# Changes to a minibinder against a LysR family protein

The target is the LysR family transcriptional regulator substrate-binding protein from Coprococcus comes.

Target sequence: MHLPALSAVPFILLSEDHDLGKISRKICDTAAFHPNIRCICTSSNTAFSLARRGMGIAFLPEIYARTTSFPDIHFFTPDHFHDTRDICAVYRKNIYHHAQFQALLALLREIVPAIYRAA

Starting binder sequence: MIRYRVYAVDENGKETFLGELESPKKGLDVATYYEDNGRKEIRIFDKDTDELIAEIFRDDKGRLHVDMLDD

Backbone model:
């Protein structure tokens, strides 16, 4: 797992008052990863808009990946299980290096399921 | 159609009009540009209702807080 590749990548988090904001921070804490937080938002739609503008990687409700198709946006879920419920990573295509992409996948694939199993 | 007014607000609460926008999502462009111009807060108002739609500011760690009612 190459989490240091994400150290320079900006992140868009929901506020700590939002459930997904809490989950996103727990994912990072569990991975001992200290994200470069560029933006803090109060709504998922705002975070999505910022991600579409290339401001960073957002953690959003998984339903965004299922209900919309945007040619300029990547949606990544933690597993290929049809039972992931709560989170996907969302960011503008063609901004980040292959190593950054692999680190993001490792974070989602290894840490998020562990958090949900422990809950 | 132009429906939103955008202001920069200094530490004393003084508002400076920056312009008008067609959508609240375009307000994010203004907020991100103003991110580079200092410590001022950005406020976006609905022109018809005078409702505060967005409040954007930096915390003491330099992180951009975006409170937007874009529903």
């Amino acid at each position: 797992m190459h989490l240091p590749a994400l150290s320079a990548v900006p992140f868009i988090l929901l506020s700590e008052d939002h459930d997904l904001g809490k989950i996103s921070r727990k994912i990072c804490d569990t991975a001992a990863f200290h994200p470069n937080i560029r933006c803090i938002c109060t709504s998922s739609n705002t975070a999505f808009s910022l991600a579409r503008r290339g401001m960073g990687i957002a953690f959003l409700p998984e339903i965004y990946a299922r209900t919309t198709s945007f040619p300029d946006i990547h949606f990544f879920t933690p597993d290929h299980f049809h039972d992931t419920r709560d989170i996907c990573a969302v960011y503008r295509k063609n901004i980040y290096h292959h190593a950054q992409f692999q680190a993001l996948l490792a974070l989602l694939r290894e840490i998020v399921p562990a958090i949900y199993r422990a809950a | 159609m132009i429906r939103y007014r955008v202001y920069a607000v200094d530490e004393n609460g003084k508002e400076t009009f920056l312009g008008e926008l067609e959508s609240p999502k375009k307000g994010l462009d203004v907020a991100t540009y103003y991110e580079d111009n200092g410590r001022k807060e950005i406020r976006i108002f609905d022109k018809d209702t005078d409702e505060l739609i967005a409040e954007i500011f930096r915390d003491d760690k330099g992180r951009l807080h975006v409170d937007m009612l874009d529903d």

Every structure and every shift in binding described here is computed, not measured.

## The binder's fifth strand, helix and surroundings

Problem: Leu64, on the binder's fifth strand, has no assignable contacts, since the starting parent sequence cannot be placed reliably on the target. Does isoleucine in place of Leu64 give better predicted affinity?

Solution: No, predicted affinity is about equal. Placement remains uncertain, and the parent sequence stays, as it does unless a mutant improves on it.

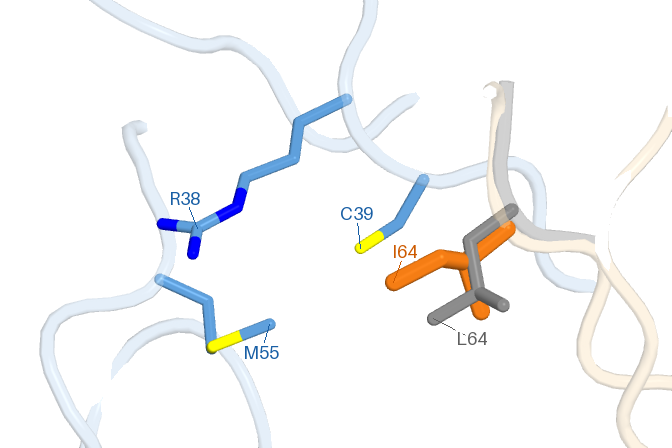
Isoleucine (orange) in place of binder Leu64 (gray), with target Arg38, Cys39 and Met55 (blue). In every panel, a dashed line is a polar contact in that particular model; the description keeps to bonds found in a majority of the models.

Problem: What would you expect aspartate in place of Glu35, in the binder's helix, to do to binding?

Solution: Nothing, by the prediction. The shorter side chain keeps the negative charge and makes no lasting target contact.

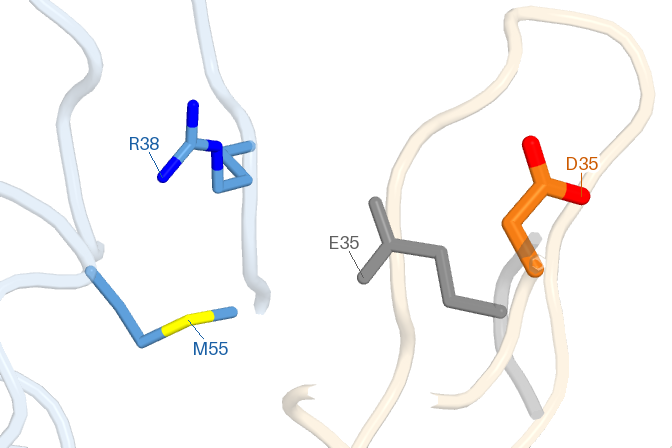
Aspartate in place of binder Glu35, with target Arg38 and Met55.

Problem: Is glutamate in place of Asp70, in the binder's terminal loop, a neutral change?

Solution: Yes, it is computed to be neutral. One acid replaces another, and the binding arrangement stays unresolved.

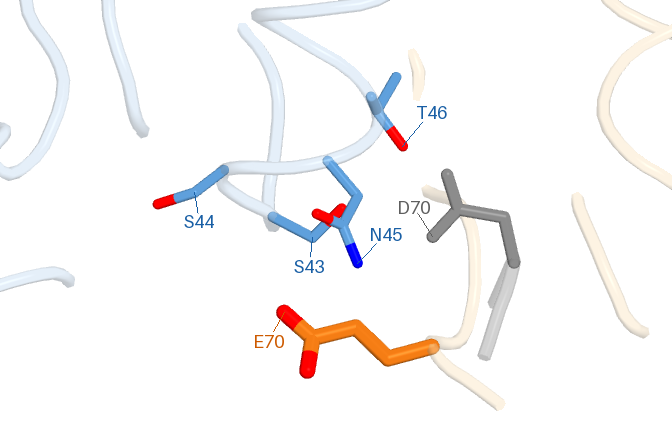
Glutamate in place of binder Asp70, with target Ser43, Ser44, Asn45 and Thr46.

Problem: Does asparagine in place of Arg63, on the binder's fifth strand, reduce affinity?

Solution: Yes, it reduces predicted affinity. A positive charge goes, but there are no trustworthy contacts to explain the loss.

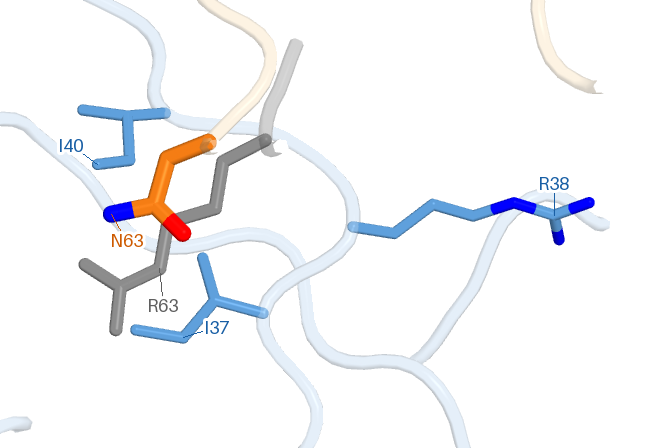
Asparagine in place of binder Arg63, with target Ile37, Arg38 and Ile40.

Problem: Is glutamate in place of Asp46, on the binder's third strand, likely to hurt the interaction?

Solution: No, the modelled interaction stays about the same. The glutamate finds no consistent partner, probably because it lies away from the target.

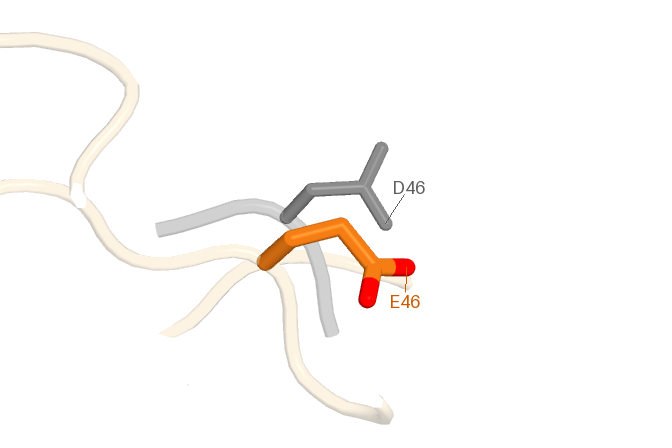
Glutamate in place of binder Asp46, with no target residue near enough to draw.

Problem: Does aspartate in place of the binder's strand residue Arg63 give better affinity than the parent sequence has?

Solution: No, predicted affinity is poorer. The charge is reversed, but the complex is too uncertain to show whether that is the cause.

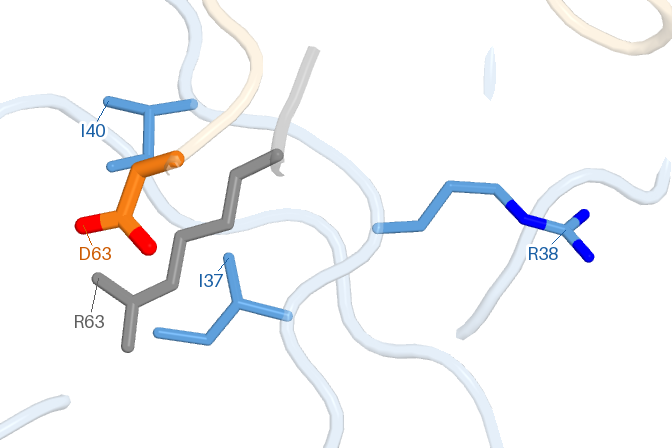
Aspartate in place of binder Arg63, with target Ile37, Arg38 and Ile40.

Problem: What should glutamine in place of Thr32, in the binder's helix, do to binding strength?

Solution: Probably nothing, according to the prediction. With this longer polar side chain, the binder still lacks a clear position on the target.

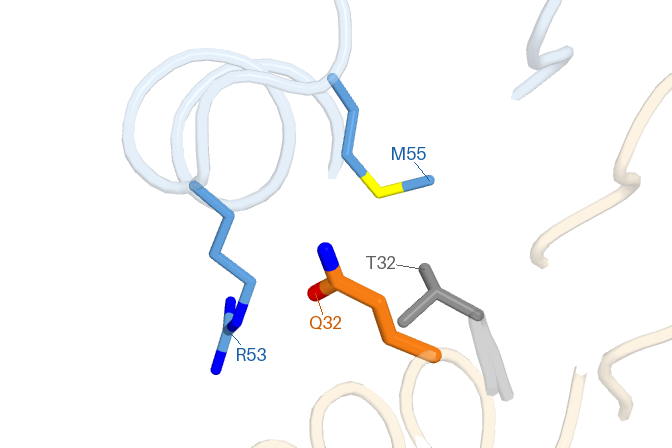
Glutamine in place of binder Thr32, with target Arg53 and Met55.

Problem: Is arginine in place of Lys25, in the binder's helix, neutral as far as binding goes?

Solution: Yes, it is predicted to be neutral. Arginine keeps the charge and only grazes target Asn45, Thr46, Ser49 and Arg53, perhaps too lightly to matter.

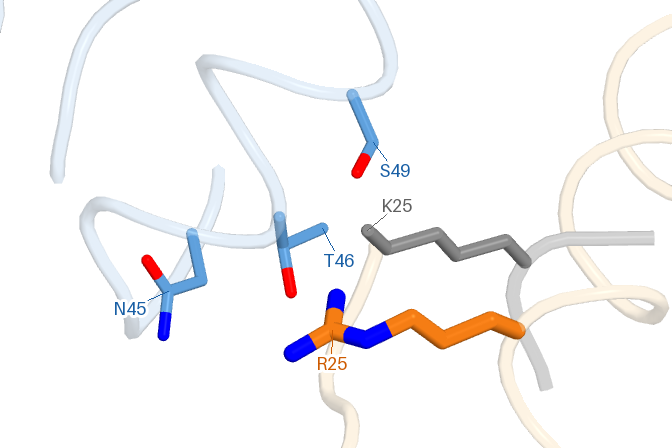
Arginine in place of binder Lys25, with target Asn45, Thr46 and Ser49.

## The helix and strand together

Problem: This mutant puts phenylalanine in place of Leu28 and tyrosine in place of Thr32 in the binder's helix, plus leucine in place of Arg63 and lysine in place of Met68 on its fifth strand. Do these changes reduce affinity?

Solution: Yes, computed affinity falls. No dependable complex emerges, and the loss cannot be pinned on any one change.

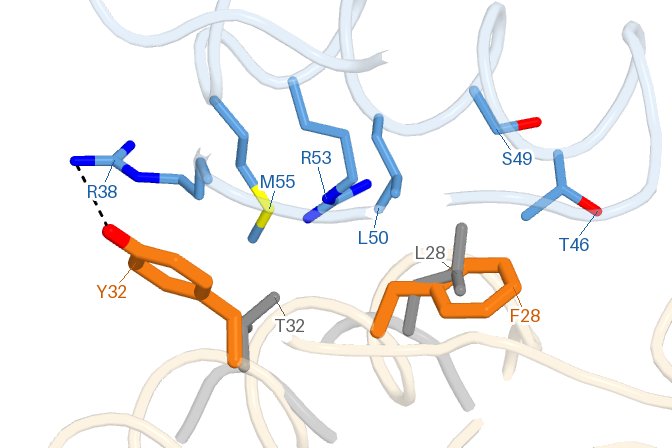
Phenylalanine and tyrosine in place of binder Leu28 and Thr32, with target residues including Leu50, Arg53 and Met55.

Problem: The binder takes valine in place of helix residue Thr32, asparagine in place of strand residue Leu64, and leucine and glutamate in place of loop residues Asp70 and Asp71, respectively. Is this likely to hurt the interaction?

Solution: No, predicted binding is about the same. Val32 rests against target Cys39 and Met55. Asn64 forms backbone hydrogen bonds with target Arg38 and Ile40, makes a further bond to Arg38's backbone and touches Cys39. The new loop residues have no steady partners. Plausible contacts evidently need not mean a predicted gain.

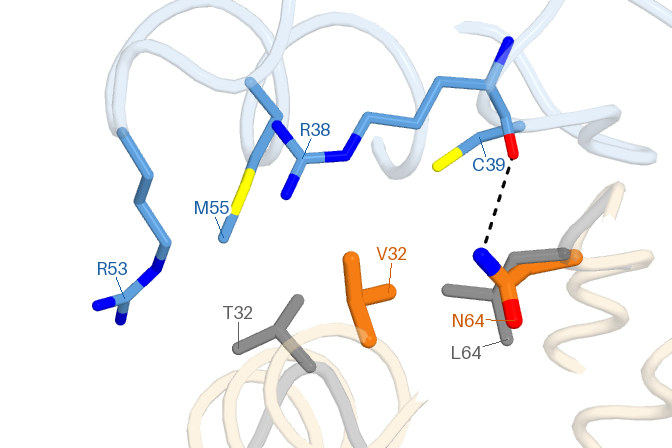
Asparagine and valine in place of binder Leu64 and Thr32, with target Arg38, Cys39, Arg53 and Met55.

Problem: The parent sequence is still the starting one, with unresolved contacts. Does methionine in place of Thr32, in its helix, give better affinity?

Solution: Yes, predicted affinity is better, and this mutant becomes the parent sequence. Met32 lies against target Arg53 and Met55. A long nonpolar side chain probably suits that surface better than short threonine or polar glutamine does.

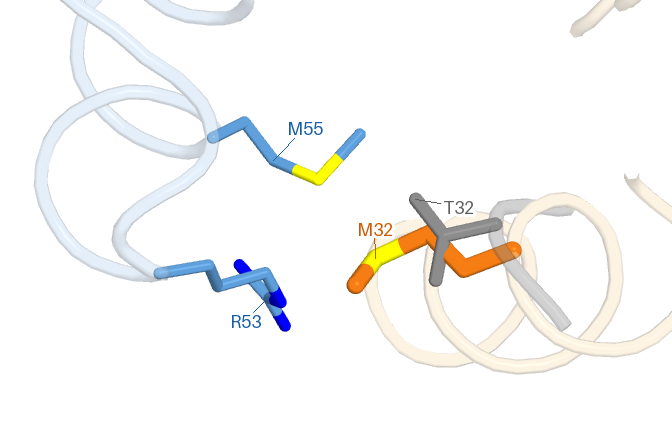
Methionine in place of binder Thr32, with target Arg53 and Met55.

## The strand beside target Ile37 to Thr42

Problem: The binder's Arg63 now leans on target Ile37. What would you expect alanine in place of Arg63 to do to binding?

Solution: Essentially nothing, as modelled. Alanine touches target Ile40 instead, suggesting that arginine's length and charge are dispensable.

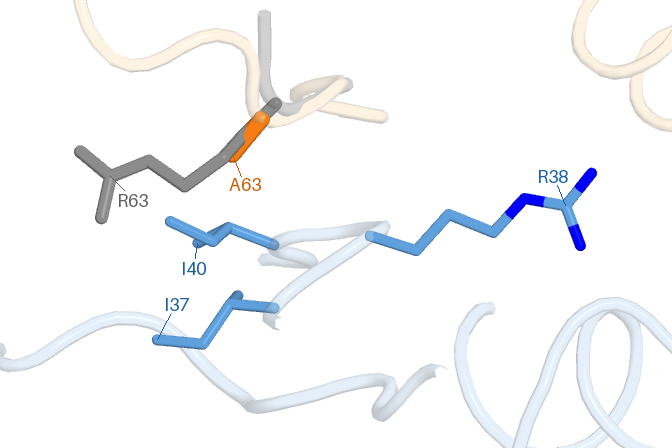
Alanine in place of binder Arg63, with target Ile37, Arg38 and Ile40.

Problem: Is lysine in place of the binder's Arg63, which contacts target Ile37, a neutral change?

Solution: No, it is predicted to be highly detrimental, and the binder loses its defined placement. The contacts do not explain why alanine is tolerated while lysine, which keeps the charge, is not.

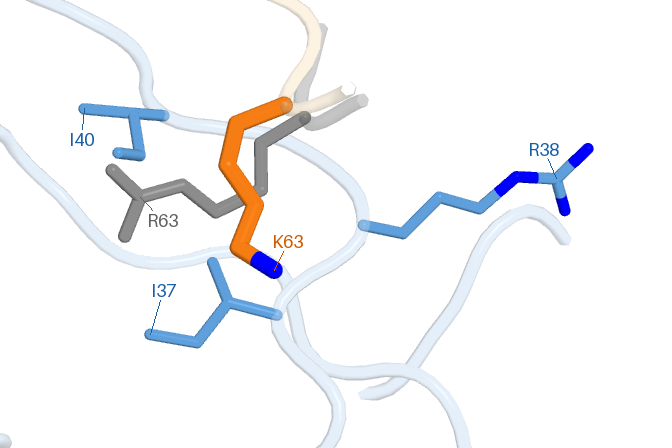
Lysine in place of binder Arg63, with target Ile37, Arg38 and Ile40.

Problem: The binder's Leu64 pairs its backbone with those of target Arg38 and Ile40 and sits against Cys39. Does glutamine in place of Leu64 reduce affinity?

Solution: Yes, predicted affinity drops sharply, and no reliable arrangement remains. Glutamine may fit poorly beside the paired backbones. Polarity alone is a doubtful explanation, since asparagine is tolerated here in an earlier combination.

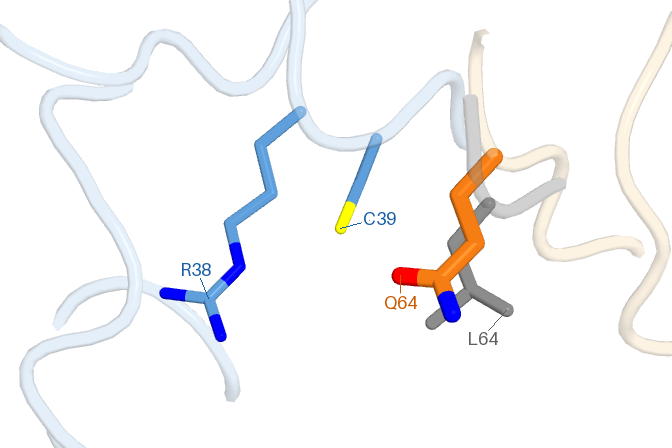
Glutamine in place of binder Leu64, with target Arg38 and Cys39.

Problem: The binder takes isoleucine in place of Gly27 in the helix, and alanine in place of Arg63, isoleucine in place of Leu64 and asparagine in place of Asp67 on the strand. Gly27 has no steady partner, Arg63 touches target Ile37, Leu64 meets target Arg38, Cys39 and Ile40, and Asp67 hydrogen-bonds to target Thr42. Is the combination likely to hurt?

Solution: No, it is predicted to help, and all four changes enter the parent sequence. Ile64 keeps leucine's contacts and adds target Met55. Ala63 touches target Ile37, Asn67 touches target Thr42 without the hydrogen bond, and Ile27 stays unengaged. Binder Glu35, Val66 and Met68 gain contacts with target Met55, Cys39 and Thr46, respectively. Closer overall packing may be the reason, but no single change can be credited.

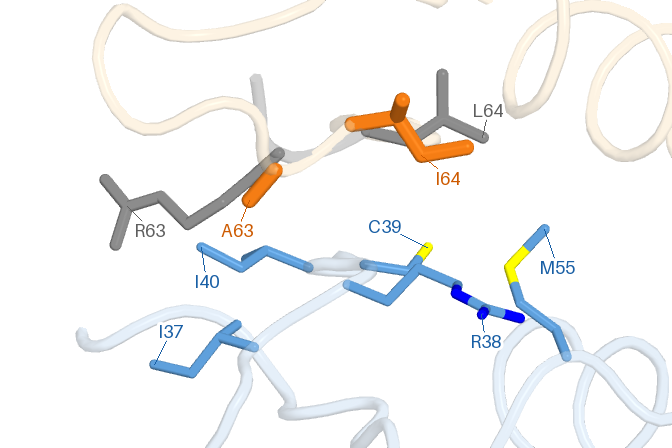
Isoleucine and alanine in place of binder Leu64 and Arg63, with target Ile37 to Ile40 and Met55.

## The helix facing target Met55

Problem: The binder's Glu35 contacts target Met55 and Arg38, forming a salt bridge with the latter. Does methionine in place of Glu35 give better affinity?

Solution: Yes, predicted affinity is far better, and the change is carried forward. Met35 itself makes no lasting target contact. Binder Asp36 takes over the salt bridge and Ala63 gains target Ile40, while Met32 loses target Arg53 and Ile64 loses target Cys39 and Met55. Removing the charge, which the earlier aspartate retains, may let the helix settle more favorably, though the contacts hardly explain so large a gain.

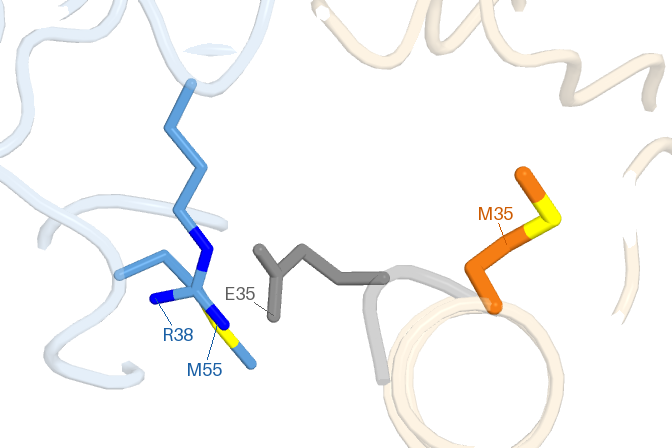
Methionine in place of binder Glu35, with target Arg38 and Met55.

Problem: The binder's Met32 now nestles against target Leu50 and Met55. What would you expect serine in place of Met32 to do to binding?

Solution: Weaken it greatly, by the prediction, so methionine stays. Serine only brushes target Arg53 and Met55. Binder Val66 loses target Cys39, although Asn67 picks up target Thr42. A small polar side chain probably cannot cover the hydrophobic patch that methionine reaches.

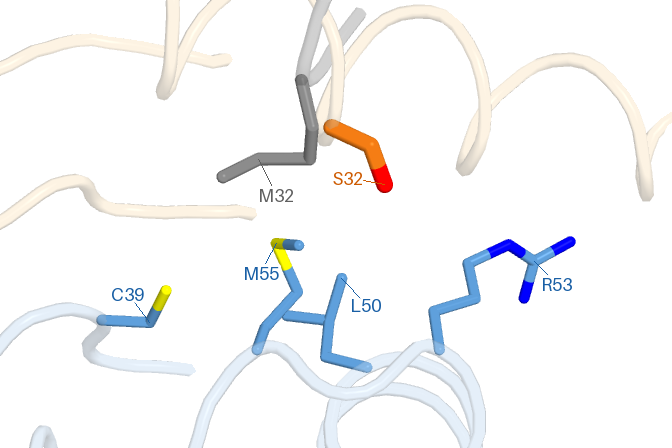
Serine in place of binder Met32, with target Cys39, Leu50, Arg53 and Met55.

## The whole interface

The best design carries Ile27, Met32, Met35, Ala63, Ile64 and Asn67. It is predicted to bind far better than the starting sequence, with a confidently modelled interface.

Final binder sequence: MIRYRVYAVDENGKETFLGELESPKKILDVAMYYMDNGRKEIRIFDKDTDELIAEIFRDDKGAIHVNMLDD

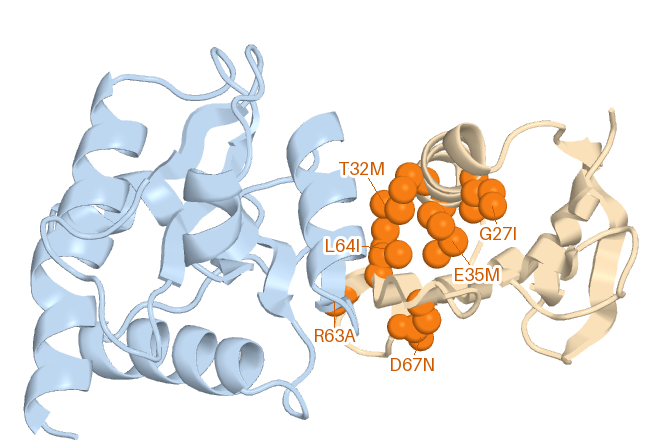
The final complex, with the target pale blue, the binder pale orange and the changed side chains as orange spheres.

The predictions favor a binder strand that pairs with the target's backbone, Ile64 bonding to target Arg38 and Ile40, and Val66 to target Ile40. Mostly nonpolar side chains accompany this pairing. Ala63 meets target Ile37 and Ile40, His65 meets target Ile40, Val66 meets target Cys39, Thr46 and Leu50, and Met68 meets target Thr46.

On the binder's helix, they favor a long hydrophobic residue at position 32, over target Leu50 and Met55, and methionine rather than an acid at 35. Binder Leu28 adds packing against target Leu50 and Arg53, and Lys25's backbone bonds to that arginine. Binder Asp29 and Asp36 supply salt bridges to target Arg53 and Arg38, respectively.

The predictions disfavor serine at binder position 32, glutamine at 64, and asparagine, aspartate or lysine at 63, where either alanine or arginine serves.